# Nanobody variants against a YqcG toxin domain protein

The target is a bacterial toxin YqcG C-terminal domain-containing protein.

Target sequence: MECPTNGVAPTTKPKPYSNPRNRPKYAEGQVEKVWENAKQADGKVYDPNTGAELTWDPTKPRTRQWDMGHKPGKKYADLHKDYMDGKITKEEFLREYRDPNKYWPEDWLENQSHKWE

Starting nanobody, numbered sequentially rather than by an antibody scheme: DVQLVESGGGLVQPGGSLRLSCAASGRTSSILLMGWFRQAPGKEREFIGAINELKGLTYYALSEKGRFTISRDNSKNTLYLQMNSLRPEDTAVYYCAAALRGSGSYREFNYWGQGTLVTVSS

Predicted complex (target, then binder):
């Protein structure tokens, strides 16, 4: 088992998604399911923290309309750290990230102030 | 500050029902969200659902939707968790929690009860 000196540091490729700003894509239908699951009895969706009504025009980019906020629990930063530390596999990381049950719609401006915490 | 005290835990058979209560006291007018969490041995704490105090809006973890119902009494100081069709995997310590307005981190539940044990055994 021989490891050239120049191969020790540069031969390891980064794990997939090692850059925390390079998030995986959501699963097909995930965003729509998160929205549908958050509808209240009146058929409307509200920010869980402020009570403000959210609206969605699906013909436009979702960005700046509403955010996929994490429900209480692990945020993306914590999930990503667990993956990079080897505490979970790539498959477990993606399963959690793509689970519509882990999210609720939130106000874009309010969520942006807490996105990286 | 706010104090939260859970009650109503106990031993129940699979398929049974149980209602947990959470009595809130102190500066309860500052509460923005009240929620229920649970933690089974060796597992991370799990969000069950929450109610927004401003409009009474309810939010649930999807996997528990339909079996668990969050409600408040007319006094607004007691939160309930009605649990139906209980399964052995629902065995956990159940916690009530509150997030206050003006706490500096508006999505964090900063106040917690001591928990009430629910055991579902076949």
């Amino acid at each position: 088992m021989e490891c050239p000196t120049n191969g020790v540091a540069p031969t390891t490729k980064p794990k997939p998604y090692s850059n925390p700003r390079n998030r995986p894509k959501y699963a097909e239908g995930q965003v729509e399911k998160v929205w549908e699951n958050a509808k209240q009895a009146d058929g409307k969706v509200y920010d869980p923290n402020t009570g403000a009504e959210l609206t969605w025009d699906p013909t436009k980019p979702r960005t700046r309309q509403w955010d996929m906020g994490h429900k209480p629990g692990k945020k993306y930063a914590d999930l990503h750290k667990d993956y990079m530390d080897g505490k979970i596999t790539k498959e477990e990381f993606l399963r959690e990230y793509r689970d519509p049950n882990k999210y609720w719609p939130e106000d874009w401006l309010e969520n942006q102030s807490h996105k990286w915490e | 500050d706010v104090q939260l005290v859970e009650s109503g835990g106990g031993l129940v058979q699979p398929g049974g029902s149980l209602r947990l209560s959470c009595a809130a006291s102190g500066r309860t007018s500052s509460i923005l969200l009240m929620g229920w969490f649970r933690q089974a041995p060796g597992k991370e704490r799990e969000f069950i659902g929450a109610i927004n105090e401003l409009k009474g809006l309810t939010y649930y973890a999807l996997s528990e939707k339909g079996r668990f119902t969050i409600s408040r009494d007319n006094s607004k100081n007691t939160l309930y968790l009605q649990m139906n069709s209980l399964r052995p995997e629902d065995t956990a310590v159940y916690y009530c929690a509150a997030a206050l307005r003006g706490s500096g981190s508006y999505r964090e539940f900063n106040y917690w009860g001591q928990g009430t044990l629910v055991t579902v055994s076949s």

Every structure and binding outcome here is predicted by computation, and none is measured.

## Trial 1: Leu57→Pro

Checked in silico, Leu57→Pro in the binder's CDR2 looks like a downgrade. Leucine rests against target Gln40 and Tyr46, whereas the proline variant has no reliable pose. Proline is shorter and constrains the backbone, either of which could spoil that fit. The starting design remains the baseline.

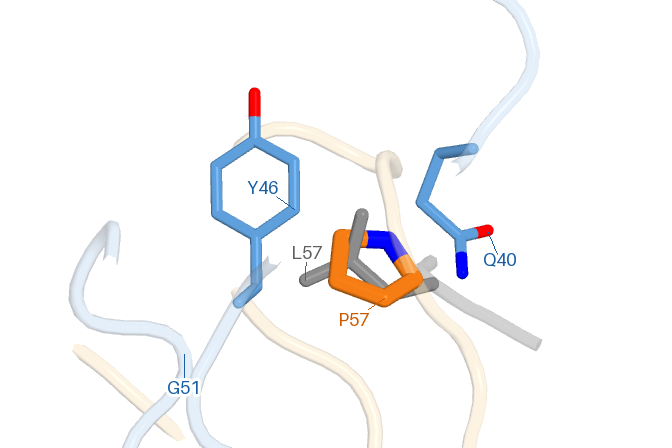
Leu57→Pro beside target Gln40, Tyr46 and Gly51, with the old side chain gray, the new one orange and target residues blue. These views use one predicted model apiece and draw its polar contacts as dashes; the description keeps to bonds found in a majority of the models.

## Trial 2: Leu57→Tyr/Ala99→Asn

Leu57→Tyr/Ala99→Asn is predicted to favor complex formation, and becomes the baseline. Tyr57 keeps leucine's partners, target Gln40 and Tyr46, while offering them a broader, aromatic surface. In CDR3, Asn99 grazes target Asn49, where alanine had no stable contact.

Elsewhere, binder Leu33 gains packing against target Pro48 and binder Arg107 gains a salt bridge to target Asp47, while binder Lys55 loses its hydrogen bond to the target Gly51 backbone. Neither mutation can be credited alone.

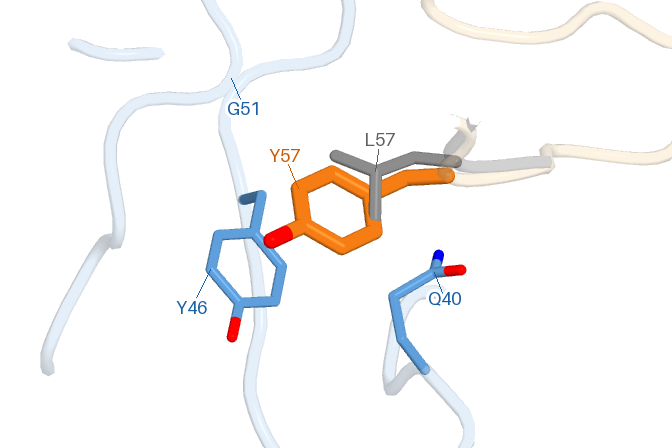
Leu57→Tyr with target Gln40, Tyr46 and Gly51.

## Trial 3: Arg107→Lys

Arg107→Lys in CDR3 is expected to make the binder less potent at binding than the baseline. Arginine forms salt bridges with target Asp47 and Glu106 and a hydrogen bond with Asn111. Lysine only brushes target Gly69, His70 and Glu106. Charge alone seems insufficient, probably because arginine's broad guanidinium group can engage more partners at once.

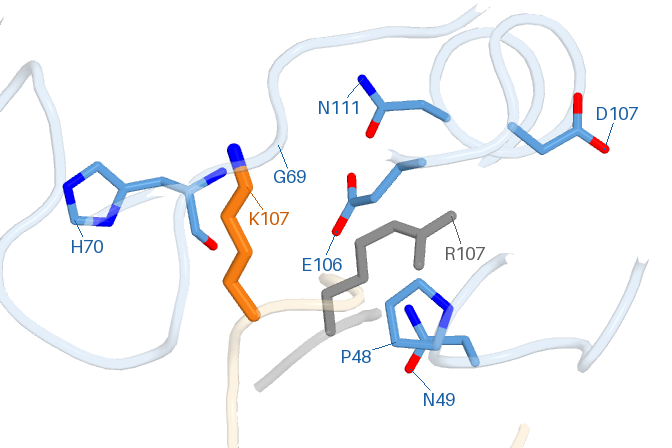
Arg107→Lys among target residues including Gly69, His70, Glu106 and Asn111.

## Trial 4: Tyr59→Ile/Glu108→Ser

The bottom line on Tyr59→Ile/Glu108→Ser is much poorer predicted binding. In CDR2, Tyr59 hydrogen-bonds to the target Tyr46 backbone and lies against Pro48 and Trp104, while Glu108 in CDR3 has no steady partner. The variant cannot be placed confidently. Losing tyrosine's ring and hydroxyl is the likelier cause, though the mutations are not tested separately.

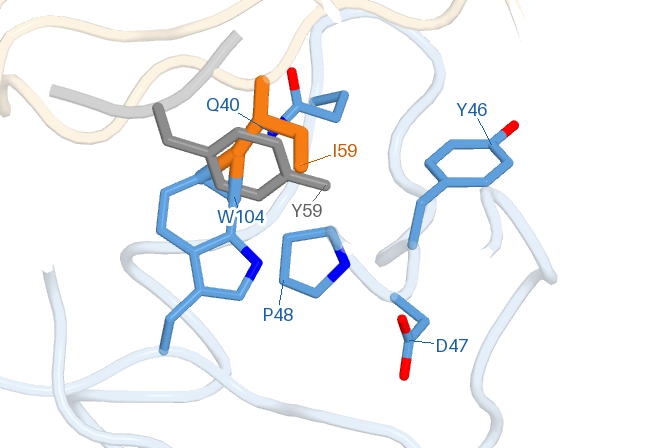
Tyr59→Ile near target Tyr46, Pro48 and Trp104.

## Trial 5: Leu33→Ala

Leu33→Ala in CDR1 makes the modelled nanobody bind far worse. In the baseline, leucine packs against target Pro48 and Asn49, and with alanine no dependable complex emerges. A lone methyl group probably cannot fill the same space.

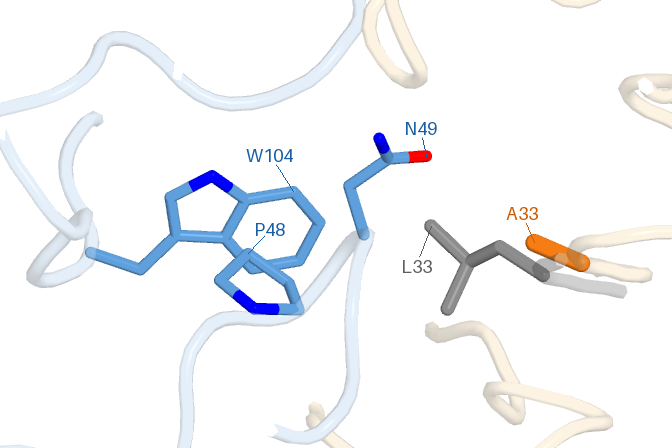
Leu33→Ala with target Pro48, Asn49 and Trp104.

## Trial 6: Thr58→Val/Arg107→Phe

With Thr58→Val/Arg107→Phe, predicted affinity falls steeply, and the pose becomes uncertain. Thr58 in CDR2 bonds to target Gln40 through its backbone, which valine could in principle also do. Phenylalanine cannot replace arginine's salt bridges to target Asp47 and Glu106, so it is the stronger suspect.

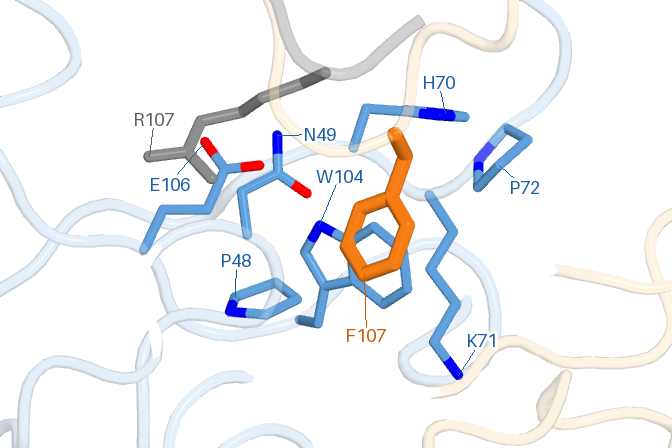
Arg107→Phe, laid onto the earlier design's pose, near target Asn49, Trp104 and Glu106.

## Trial 7: Leu32→Ile/Leu54→Tyr

In silico, Leu32→Ile/Leu54→Tyr looks like a step down. In CDR1, residue 32 sits against target Asn49 before and after. In CDR2, Tyr54 loses leucine's faint contact with target Thr50. These small differences do not explain the result.

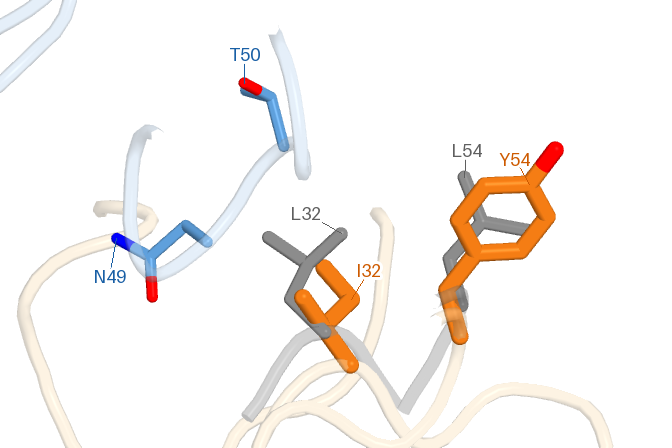
Leu32→Ile/Leu54→Tyr with target Asn49 and Thr50.

## Trial 8: Asn52→Ser/Tyr57→Leu

Asn52→Ser/Tyr57→Leu is computed to strongly disfavor complex formation. Asn52 in CDR2 hydrogen-bonds to the backbone of target Pro48 and Asn49, and Tyr57 covers target Gln40 and Tyr46. The variant has no trustworthy pose. Since the starting design docks with Leu57, serine's shorter reach is a plausible cause, but both mutations may contribute.

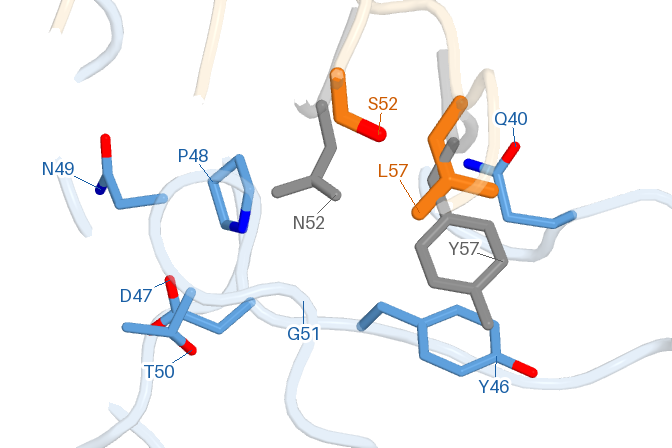
Asn52→Ser/Tyr57→Leu near target Gln40, Tyr46, Pro48 and Asn49.

## Trial 9: Leu33→Asn/Asn99→Phe

Leu33→Asn/Asn99→Phe is predicted to leave the binder far less potent at binding, with no well-defined complex. A polar amide replaces the leucine lying against target Pro48 and Asn49, and a bulky ring replaces a residue that only skims that same Asn49. Lost hydrophobic packing, crowding or both could be responsible.

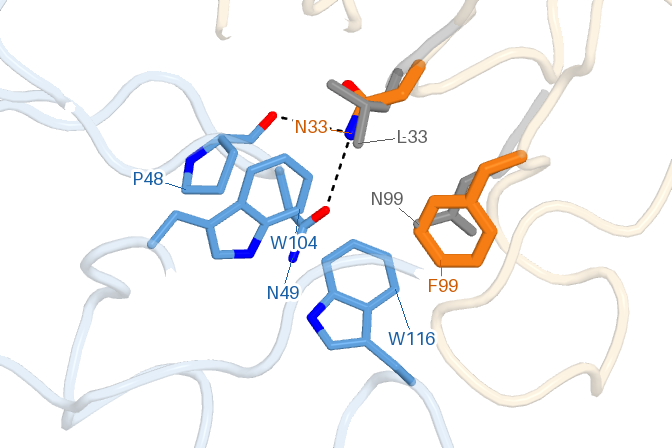
Leu33→Asn/Asn99→Phe with target Pro48, Asn49, Trp104 and Trp116.

## Trial 10: Lys55→Tyr

The verdict on Lys55→Tyr in CDR2 is much poorer computed binding. Lys55 has no persistent target contact in the baseline, yet the tyrosine variant cannot be positioned reliably. The contacts offer no explanation, so a residue without partners is not necessarily free to change.

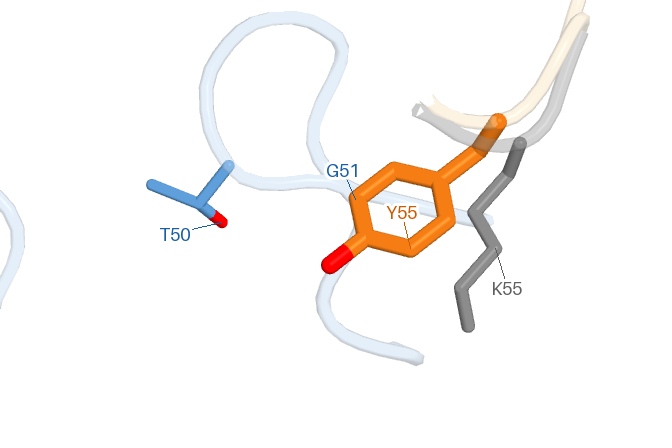
Lys55→Tyr with target Thr50 and Gly51.

## Trial 11: Tyr57→Ile

Tyr57→Ile makes the nanobody bind worse in the prediction. Isoleucine still meets target Gln40 and Tyr46, but binder Arg107 loses its salt bridge to target Asp47. This single mutation supports a role for tyrosine itself, whose flat ring may seat the binder better than a branched aliphatic group does.

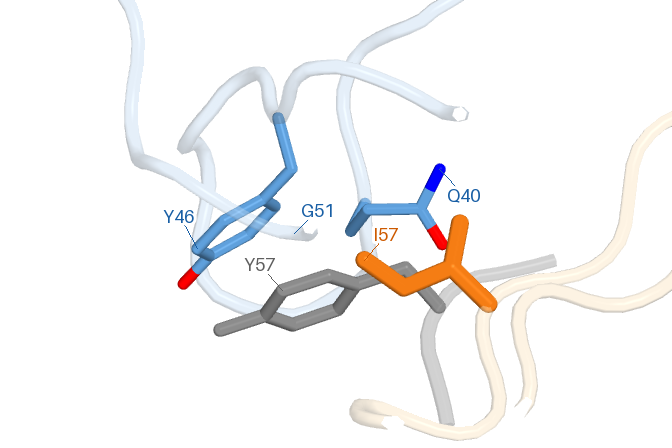
Tyr57→Ile with target Gln40, Tyr46 and Gly51.

## Trial 12: Asn99→Val/Tyr106→Leu

With Asn99→Val/Tyr106→Leu, both in CDR3, predicted affinity climbs, and the pair joins the baseline. Valine, like asparagine, only grazes target Asn49. Leu106 keeps tyrosine's packing against target His114 but loses that against Glu110. The contacts do not account for the gain, and this trial alone cannot assign it to either mutation.

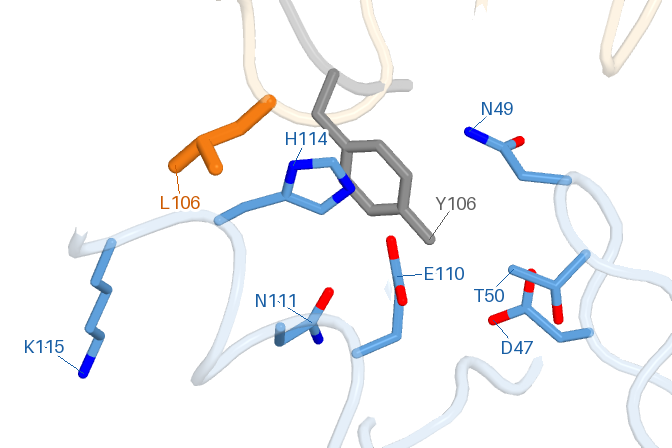
Tyr106→Leu near target Glu110, Asn111 and His114.

## Trial 13: Phe109→Lys

Checked computationally, Phe109→Lys in CDR3 looks like a severe downgrade. Phenylalanine lies against target Pro72, and the lysine variant yields no convincing pose. Aromatic rings pack well against proline, so a flexible, charged side chain is probably a poor substitute.

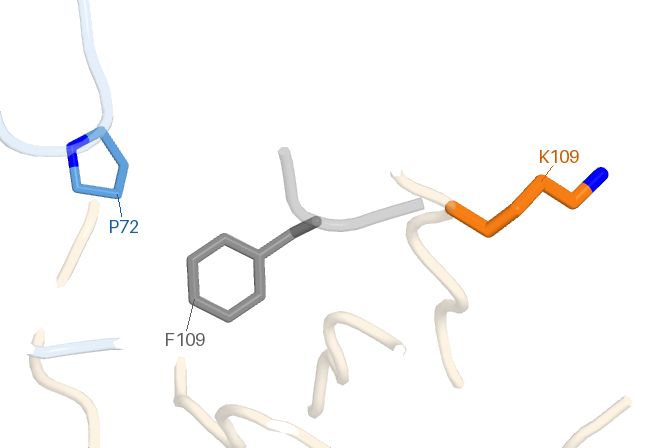
Phe109→Lys, laid onto the earlier design's pose, beside target Pro72.

## Trial 14: Lys55→Asp/Arg107→His

Lys55→Asp/Arg107→His is expected to disfavor complex formation heavily, and leaves the pose unresolved. Lys55 only brushes target Gly51 in this baseline, whereas Arg107 engages target Asp47, Asn49, Glu106 and Asn111. Histidine, shorter and mostly neutral, is unlikely to sustain that network, though reversing the charge at position 55 may also hurt.

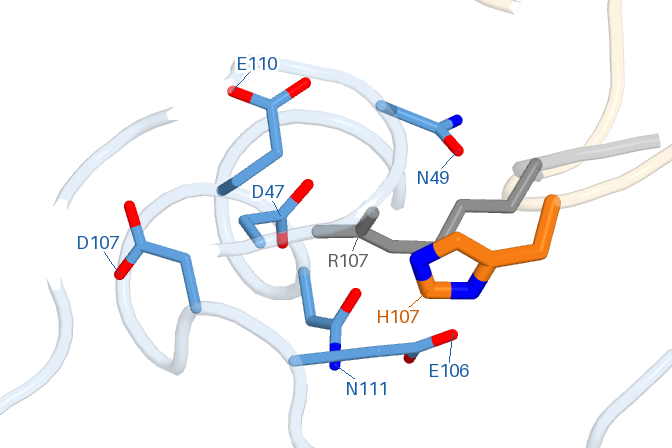
Arg107→His, laid onto the earlier design's pose, near target Asp47, Glu106 and Asn111.

## Trial 15: Leu33→Val/Asn52→Met

Leu33→Val/Asn52→Met renders the modelled binder far less potent at binding than the baseline, with no secure placement. Valine may fall short of target Pro48, which leucine reaches, and methionine cannot reproduce asparagine's hydrogen bonds to the target Pro48 and Asn49 backbone. Their separate costs are unknown.

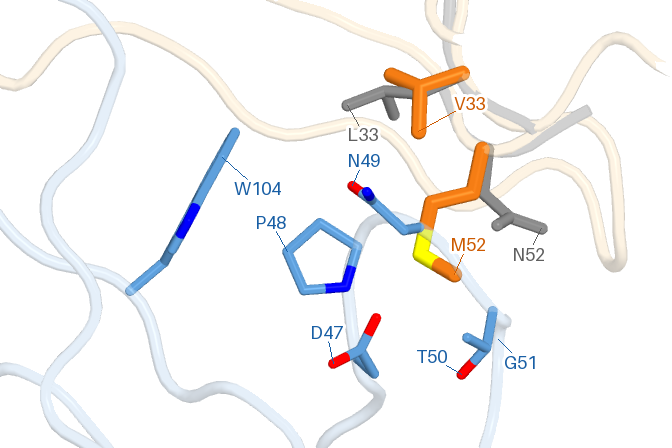
Leu33→Val/Asn52→Met, laid onto the earlier design's pose, near target Pro48 and Asn49.

## Trial 16: Tyr57→Pro/Arg107→Gly

The upshot of Tyr57→Pro/Arg107→Gly is much poorer predicted binding and no credible pose. The pair removes both the ring lying on target Gln40 and Tyr46 and the side chain bridging target Asp47 and Glu106. Earlier single mutations suggest that each loss matters.

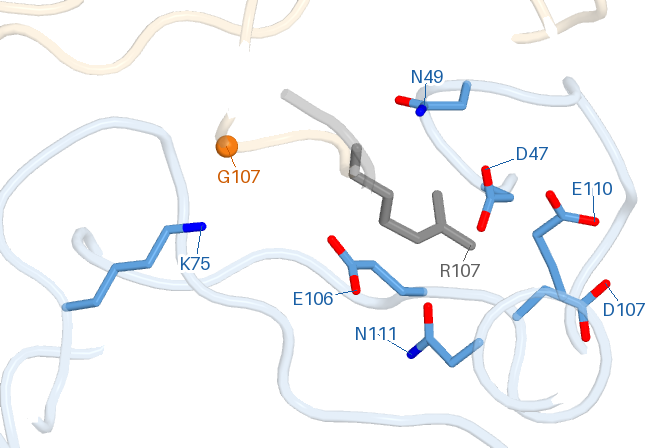
Arg107→Gly, laid onto the earlier design's pose, near target Asp47, Glu106 and Asn111.

## Trial 17: Asn52→Leu

Asn52→Leu is predicted to make the nanobody bind far worse. The hydrogen bonds to the target Pro48 and Asn49 backbone disappear, and the binder adopts a different pose, with leucine against target Trp104. Leucine is close to asparagine in size, so the polar amide appears to be what counts.

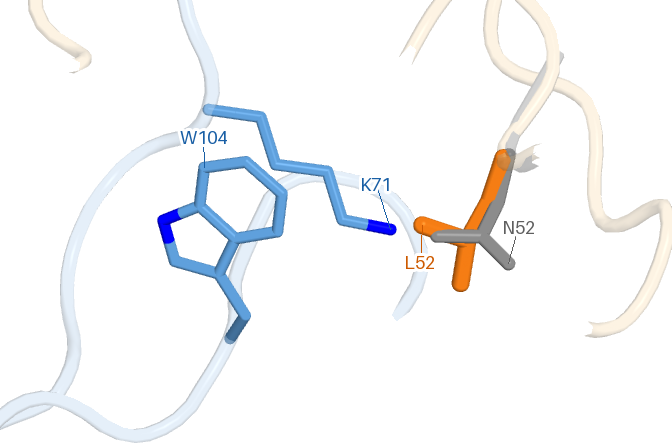
Asn52→Leu, with the old binder laid onto the new pose, beside target Lys71 and Trp104.

## Trial 18: Leu106→Tyr

With Leu106→Tyr, computed affinity rises, and the variant becomes the baseline. Leucine touches only target His114. Tyrosine packs against target Asn111, His114 and Trp116, and hydrogen-bonds to Asn111 and the backbone of Glu110 and Asn111. A ring bearing a hydroxyl seems well suited to this partly aromatic, partly polar patch.

Restoring tyrosine also clarifies trial 12. This design differs from the trial 2 baseline only by Asn99→Val and ranks above it, so valine is favorable in its own right.

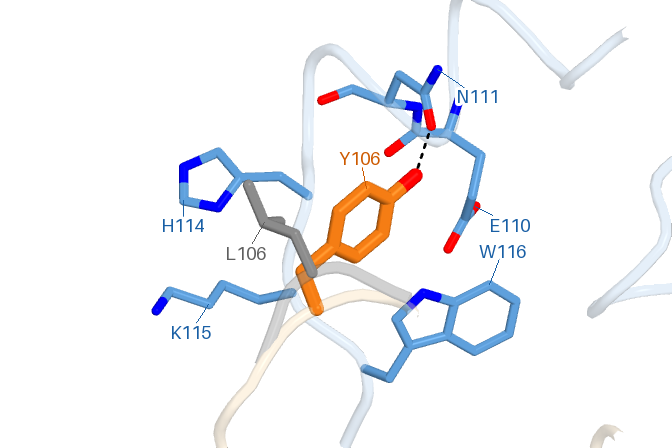
Leu106→Tyr near target Glu110, Asn111, His114 and Trp116.

## Trial 19: Leu54→Lys

In silico, Leu54→Lys looks like an upgrade, and is carried forward. Leucine skims target Thr50, while lysine has no steady partner, and binder Tyr106 loses its hydrogen bond to the target Glu110 backbone. The contacts leave the gain unexplained, though lysine may better suit an exposed position.

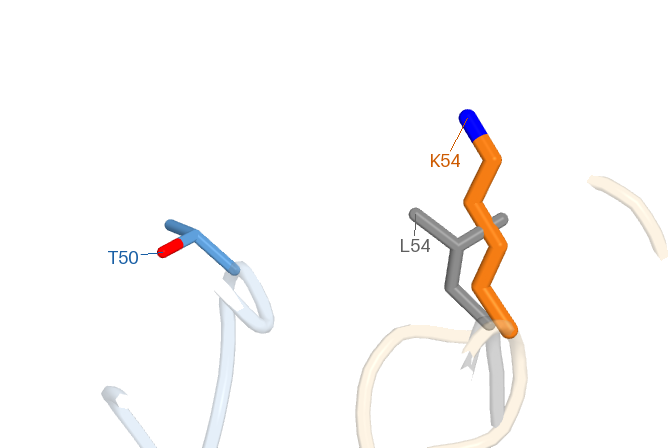
Leu54→Lys beside target Thr50.

## The final design

The best design comes from trial 19 and carries Leu54→Lys/Leu57→Tyr/Ala99→Val relative to the start. It ranks far above the start in predicted binding, and its interface is modelled with confidence.

Final sequence: DVQLVESGGGLVQPGGSLRLSCAASGRTSSILLMGWFRQAPGKEREFIGAINEKKGYTYYALSEKGRFTISRDNSKNTLYLQMNSLRPEDTAVYYCAAVLRGSGSYREFNYWGQGTLVTVSS

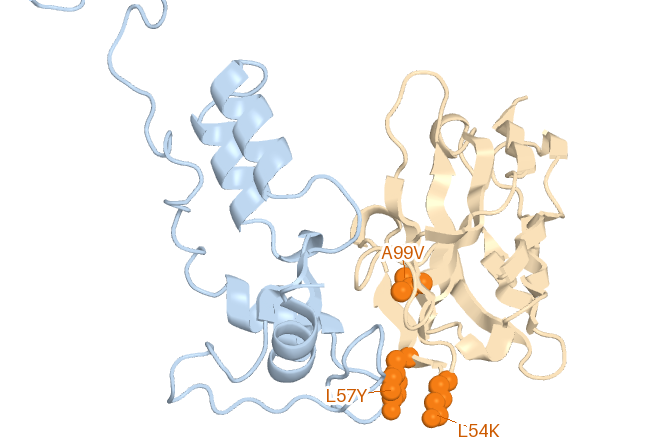
The whole final complex, with the target pale blue, the binder pale orange and side chains that differ from the start as orange spheres.

## What this target wants from a binder

The predictions favor a close fit around the target loop from Tyr46 to Asn49. The binder supplies Leu33 for hydrophobic packing, Asn52 for hydrogen bonds to the target backbone, and tyrosine rings at 57 and 59.

In CDR3, they favor arginine at 107 to bridge target Asp47 and Glu106, tyrosine at 106 against target Asn111 and His114, and phenylalanine at 109 on target Pro72. Binder framework residues Phe37 and Phe47 also cover that proline, though neither is varied. Binder Val99 and Lys54 are preferred for reasons the contacts do not reveal.

The predictions argue against shortening the binder's Leu33, making position 52 hydrophobic, placing proline or isoleucine at 57, and putting tyrosine at 55 or lysine at 109. Every variant that replaces binder Arg107 fares worse, even the one that keeps its charge.